Interviewer: How does a small helical protein cover a patch of nonpolar side chains that also has charged groups and exposed backbone to satisfy? That is the problem posed by this site on a Cro/CI family transcriptional regulator from Pseudomonas.

The target sequence is: MRPEEILIPQYDVRGAMGHGQVPADYNEAIRNLVIREDVLREKGVTYTSPEALAMITGWGQSMEGTINDKDPVIVDRGVNEFIGEGVYVLTWHGLLYIKRVQQKDAEHFWLISDNPKNKDLEARIEDVTIHAKVLLVWNAKKV

The starting binder, 65 residues long, is: SELERRIEELEETAYRRILGLDFFMAADEDKGGKDPKILRKIKEFRKGAEETMAELNAAKAELAQ

This is the structural model for those sequences.
Amino acid sequence: MRPEEILIPQYDVRGAMGHGQVPADYNEAIRNLVIREDVLREKGVTYTSPEALAMITGWGQSMEGTINDKDPVIVDRGVNEFIGEGVYVLTWHGLLYIKRVQQKDAEHFWLISDNPKNKDLEARIEDVTIHAKVLLVWNAKKV
Amino acid sequence: SELERRIEELEETAYRRILGLDFFMAADEDKGGKDPKILRKIKEFRKGAEETMAELNAAKAELAQ
């Protein structure tokens, strides 16, 4: 692997759900995505470090239009606090979400589904823990 | 139907719990598997995921009848 290339592990949540099972142990990445650092930089993508990058798979319709069902999503796990409007991986009341986050006021976030058919949720900032920021989404089209 | 709506809700909850489980297990592996806070999150998410998956499997079996 060349020095300018970044290895991004992909985790397979969907396989577990399709078999009606919960993973017993860590499923190390099923596939690795290799991406050039200079390509990311040319596209204006910034990240905290290459080691913080991870790939997860989108599910459901709440972010449709931005992250469609089954879309691969690259996240920066080095972002652990709100740093401005964007799409984040967060926990709120014991569940993990991928949501667009805006600050509503000094004590609240809006947790926004980019699908306009879903309701936006008001959350207290103290109830939200940010674990990563979404950097890229692969929207595949059938041809 | 009410059963189909329940299945959709269970699927979303199961997804969020399994995604969280996988996310925190990956974080545990990166930290060498010894961070008590991450291990607690793994246990919490695993328990919730197992409970939800059991409910989902039962609901799907009911729908197929």

Designer: All the structures and effects here come from a prediction model, and real binding may differ. Each candidate is compared with the template, meaning the best design so far.

Interviewer: Take N57Q. N57, on the binder's second helix, hydrogen bonds to the backbone of target G20. Is the candidate at least as good as the template?

Designer: Yes, it is predicted to match the template, which stays unchanged. Q57 makes the same bond, so either amide seems to reach.

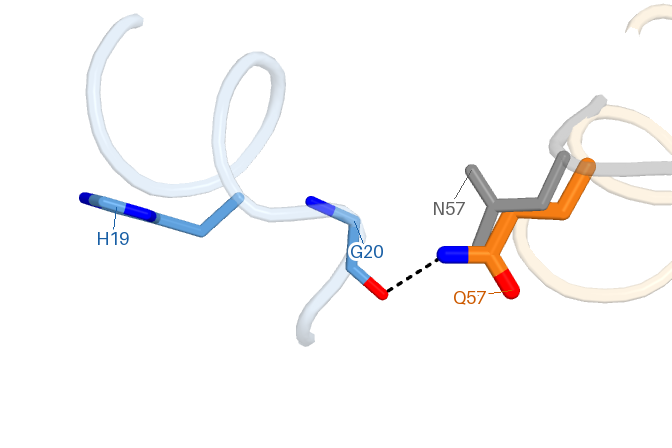
N57Q beside target H19 and G20, with the old side chain gray, the new one orange and target residues blue. In every panel, a dashed line is a polar contact in that particular model; some don't hold up in repeat predictions, and the text doesn't count them.

Interviewer: On the first helix, Y15 touches target V13, M17 and W59 and hydrogen bonds to the T57 backbone. R16 lies against target L95, L96 and Y97, bonding to the L96 backbone. Would Y15F with R16V strengthen the grip?

Designer: Yes, predicted binding improves, and this becomes the template. Both hydrogen bonds go, but F15 adds target R14, V16 meets W59, and binder L19 gains Y11 and W59. Better nonpolar packing may compensate, though neither mutation can take the credit alone.

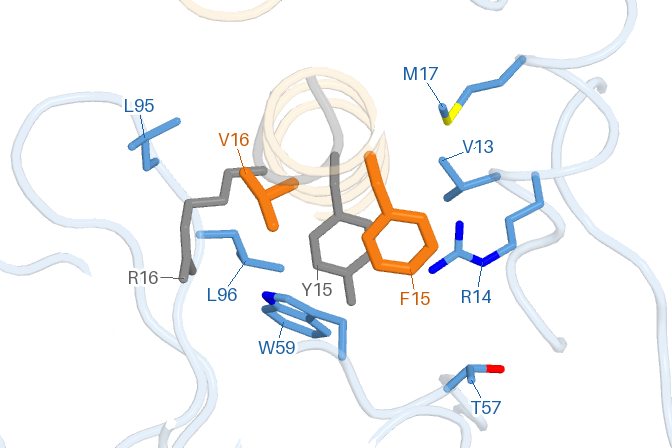
Y15F and R16V with target V13, R14, M17, T57, W59, L95 and L96.

Interviewer: V16 now rests on target W59. What is the expected effect of V16R?

Designer: A large loss of binding. Arginine recovers L95, Y97 and the L96 backbone bond, but binder E11, F15 and L19 lose target M17, R14 and Y11, respectively. In this template, accommodating it may disturb packing along the helix.

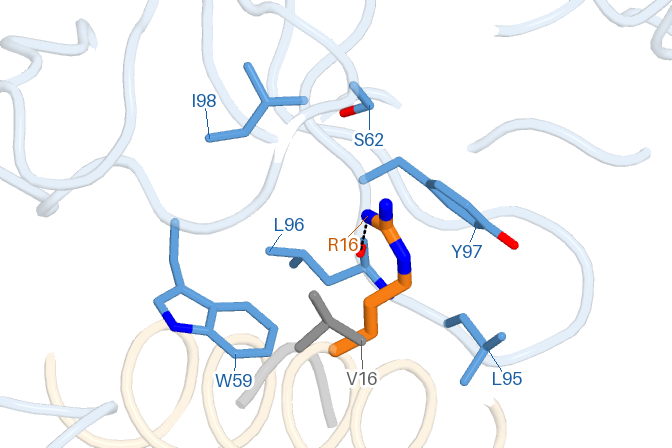
V16R with target W59, S62, L95, L96, Y97 and I98.

Interviewer: F15 contacts target V13, R14, M17 and W59. Does F15P measure up to the template?

Designer: No, it is predicted to fall far short, with no reliable placement on the target. Proline removes the aromatic ring and lacks the backbone NH a helix needs, and both probably matter.

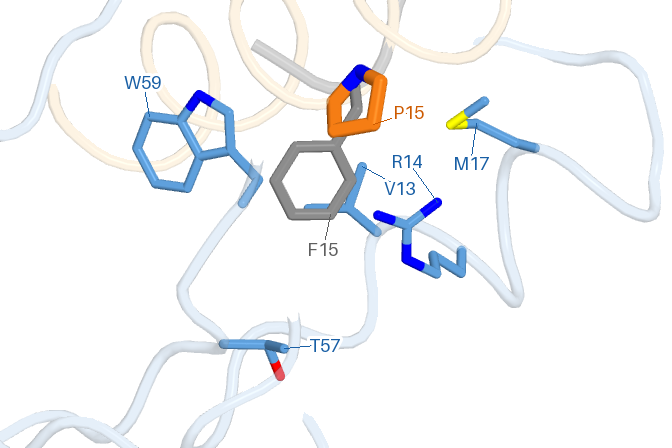
F15P laid onto the template's pose, with target V13, R14, M17, T57 and W59.

Interviewer: I18 touches target V13 and P23, while M53 covers M17, G20 and V22. Would I18L with M53Y tighten the hold?

Designer: No, the modelled hold is much weaker, and the binding arrangement becomes uncertain. Leucine branches differently and tyrosine is bulkier and stiffer than methionine, so either could spoil the fit.

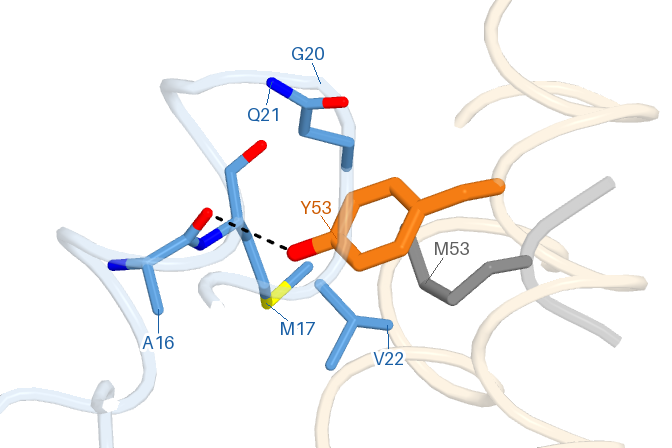
M53Y with target A16, M17, G20, Q21 and V22.

Interviewer: A49, on the second helix, sits against target V22. What should A49Q do?

Designer: It is expected to diminish binding greatly. No convincing complex emerges, perhaps because glutamine needs more room than this spot offers.

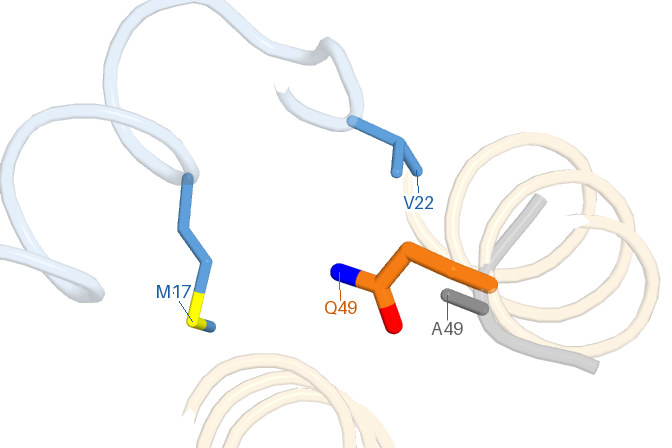
A49Q laid onto the template's pose, with target M17 and V22.

Interviewer: And A49G, at that same contact with V22? Does it hold its own?

Designer: No, the prediction puts it below the template. Glycine only grazes V22, and binder M53 loses V22 too, although I18 gains it. Alanine's methyl probably fills a small space while supporting the helix.

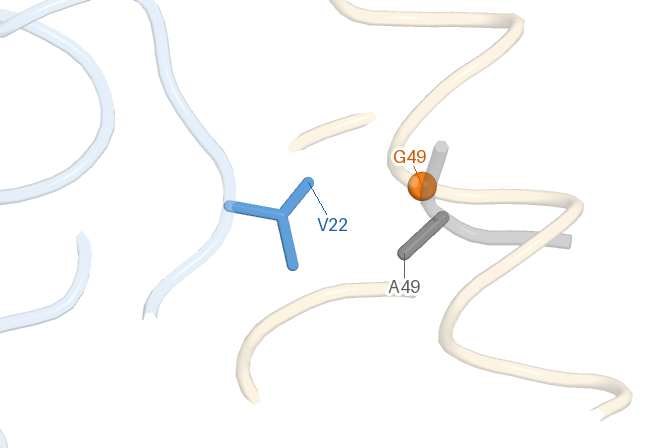
A49G beside target V22.

Interviewer: R17 only brushes target L95. Would R17F strengthen the grip?

Designer: No, the predicted grip weakens. F17 finds no lasting partner, and binder D30 loses its salt bridge to target R77. The contacts do not explain that distant change.

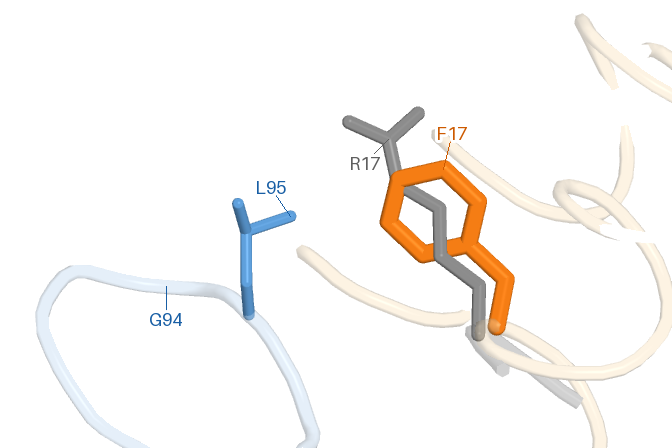
R17F with target G94 and L95.

Interviewer: L19 touches target Y11, V13, I56, W59 and L96. F23 nestles among Y11, I56, V75, R77, V89, L96 and H131. What is expected of L19V with F23S?

Designer: Diminished binding, in a different pose. V19 meets Y11, Y26 and I56, while S23 touches only V13. Shrinking both probably leaves a nonpolar hollow underfilled, but their effects cannot be separated.

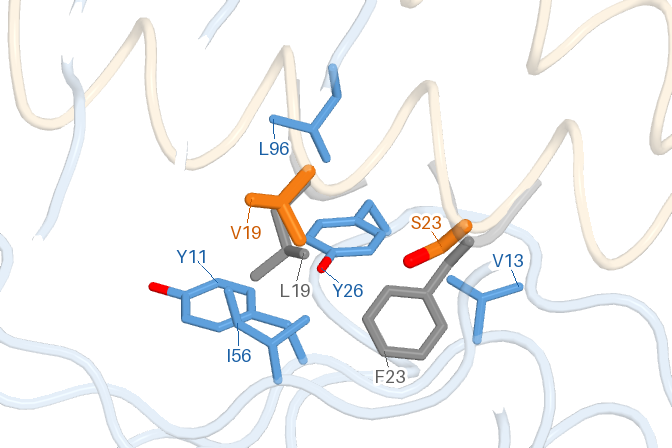
L19V and F23S with target Y11, V13, Y26, I56 and L96, the old binder laid onto the new pose.

Interviewer: V16 rests on target W59, and K60 has no consistent target partner. Does V16R combined with K60E reach the template's level?

Designer: No, it is predicted to fall well below it. R16 reaches L95 and Y97 but comes near the like charge of target K99, and binder L19 loses Y11 and W59. E60 stays unengaged. Since V16R alone does similar harm, it is the likelier cause.

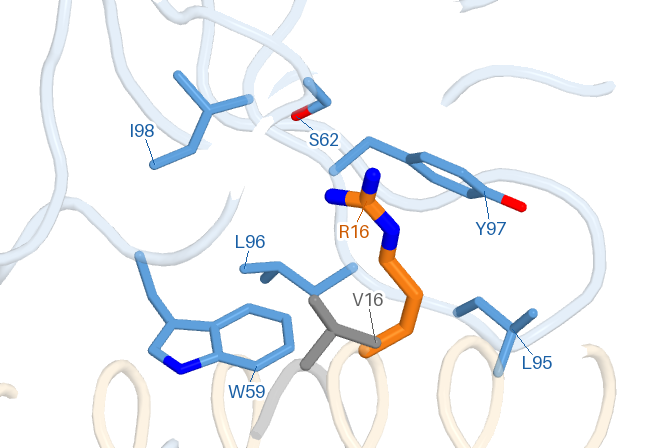
V16R with target W59, S62, L95, L96, Y97 and I98.

Interviewer: E11, on the first helix, leans on target M17. Would E11F improve the hold?

Designer: No, modelled binding is far weaker, with no dependable pose. A ring beside methionine sounds reasonable, and the contacts leave the loss unexplained.

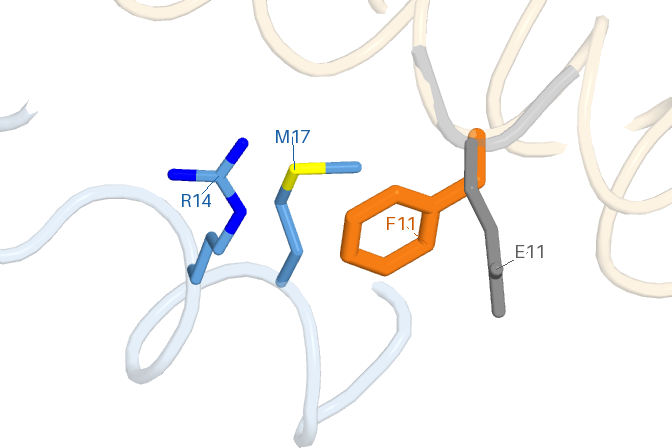
E11F with target R14 and M17.

Interviewer: A26 touches target Y26. What is the expected effect of A26E?

Designer: Essentially none, so the template keeps alanine. E26 still touches Y26 and forms a salt bridge with target R77, but binder D30 loses its own. One ion pair apparently replaces another.

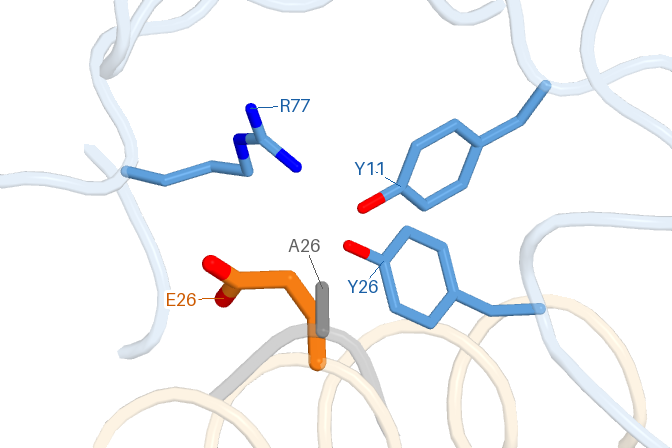
A26E with target Y11, Y26 and R77.

Interviewer: Back to N57 and its bond to the target G20 backbone. Does N57D clear the bar?

Designer: No, it falls short in the prediction, and D57 keeps no regular target contact. Asparagine and glutamine can donate a hydrogen bond to a backbone carbonyl and charged aspartate cannot, which would account for all three.

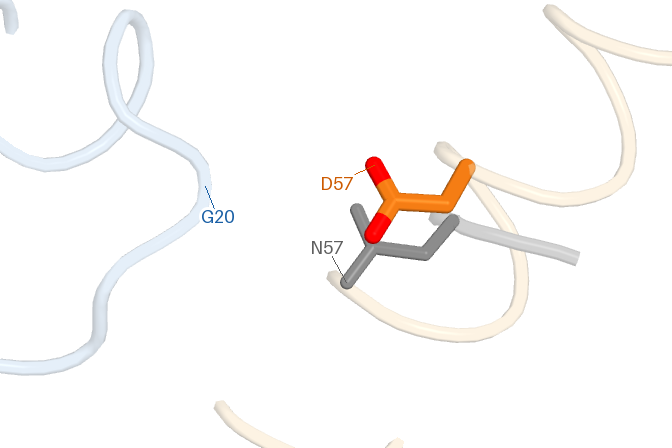
N57D beside target G20.

Interviewer: D22, on the first helix, lies against target Y11. Would D22I strengthen the grip?

Designer: Yes, the predicted gain is large, and this is the new template. I22 touches target Y11, Y26 and A29, and binder V16 picks up L96. Isoleucine likely suits these aromatic and aliphatic neighbours better than a carboxylate, which is costly to strip of water.

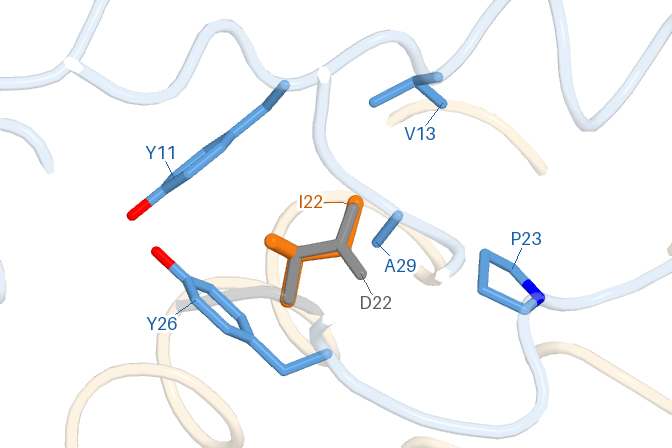
D22I with target Y11, V13, P23, Y26 and A29.

Interviewer: In this template V16 contacts target W59, L95 and L96. What do you expect from V16R here?

Designer: Enhanced binding is expected, and the mutation is carried forward. R16 lies along L95, L96 and Y97, and both its side chain and its backbone hydrogen bond to the L96 backbone. Only D22I separates this from the earlier V16R candidate that fared so poorly. Perhaps I22 anchors the helix well enough for arginine to make its bonds without unsettling other contacts.

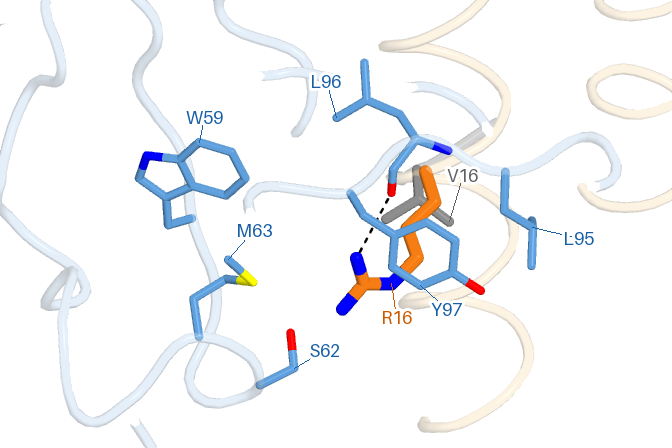
V16R with target W59, S62, M63, L95, L96 and Y97.

Interviewer: F23 still sits among target Y11, I56, V75, R77, V89, L96 and H131. Is F23Q at least as good?

Designer: No, it is predicted to be far worse, with no trustworthy docking. A flexible polar amide probably cannot replace the ring in this largely nonpolar hollow, consistent with the loss in the candidate containing F23S.

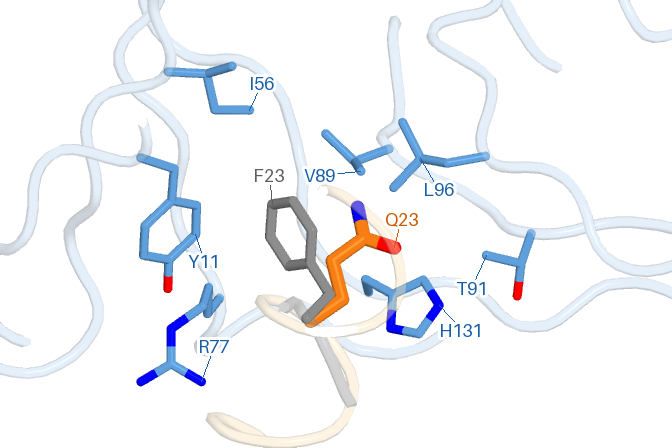
F23Q laid onto the template's pose, with target Y11, I56, R77, V89, T91, L96 and H131.

Interviewer: Which design comes out best overall?

Designer: The one with Y15F and D22I, and with the original R16 restored. It is predicted to bind far better than the start, through a confidently modelled interface.

Its sequence is: SELERRIEELEETAFRRILGLIFFMAADEDKGGKDPKILRKIKEFRKGAEETMAELNAAKAELAQ

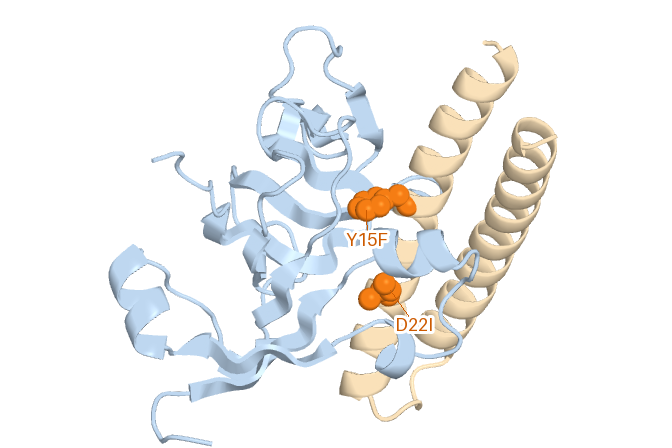
The final complex, with the target pale blue, the binder pale orange and side chains that differ from the start as orange spheres.

Interviewer: So what does this target want from a binder?

Designer: The predictions favor a nonpolar face on the first helix: F15 against target M17 and W59, L19 over V13 and I56, I22 beside Y11 and Y26, and F23 in the hollow around V75, V89 and L96. With I22 present, they prefer arginine at binder position 16, bonding to the target L96 backbone. On the second helix they favor alanine at 49 against target V22, and an amide at 57 for the G20 backbone.

They argue against proline at binder position 15, small or polar replacements for F23, aspartate at 22 or 57, glycine or glutamine at 49, phenylalanine at 11 or 17, and I18L together with M53Y. A second acidic residue near target R77 brings no predicted gain.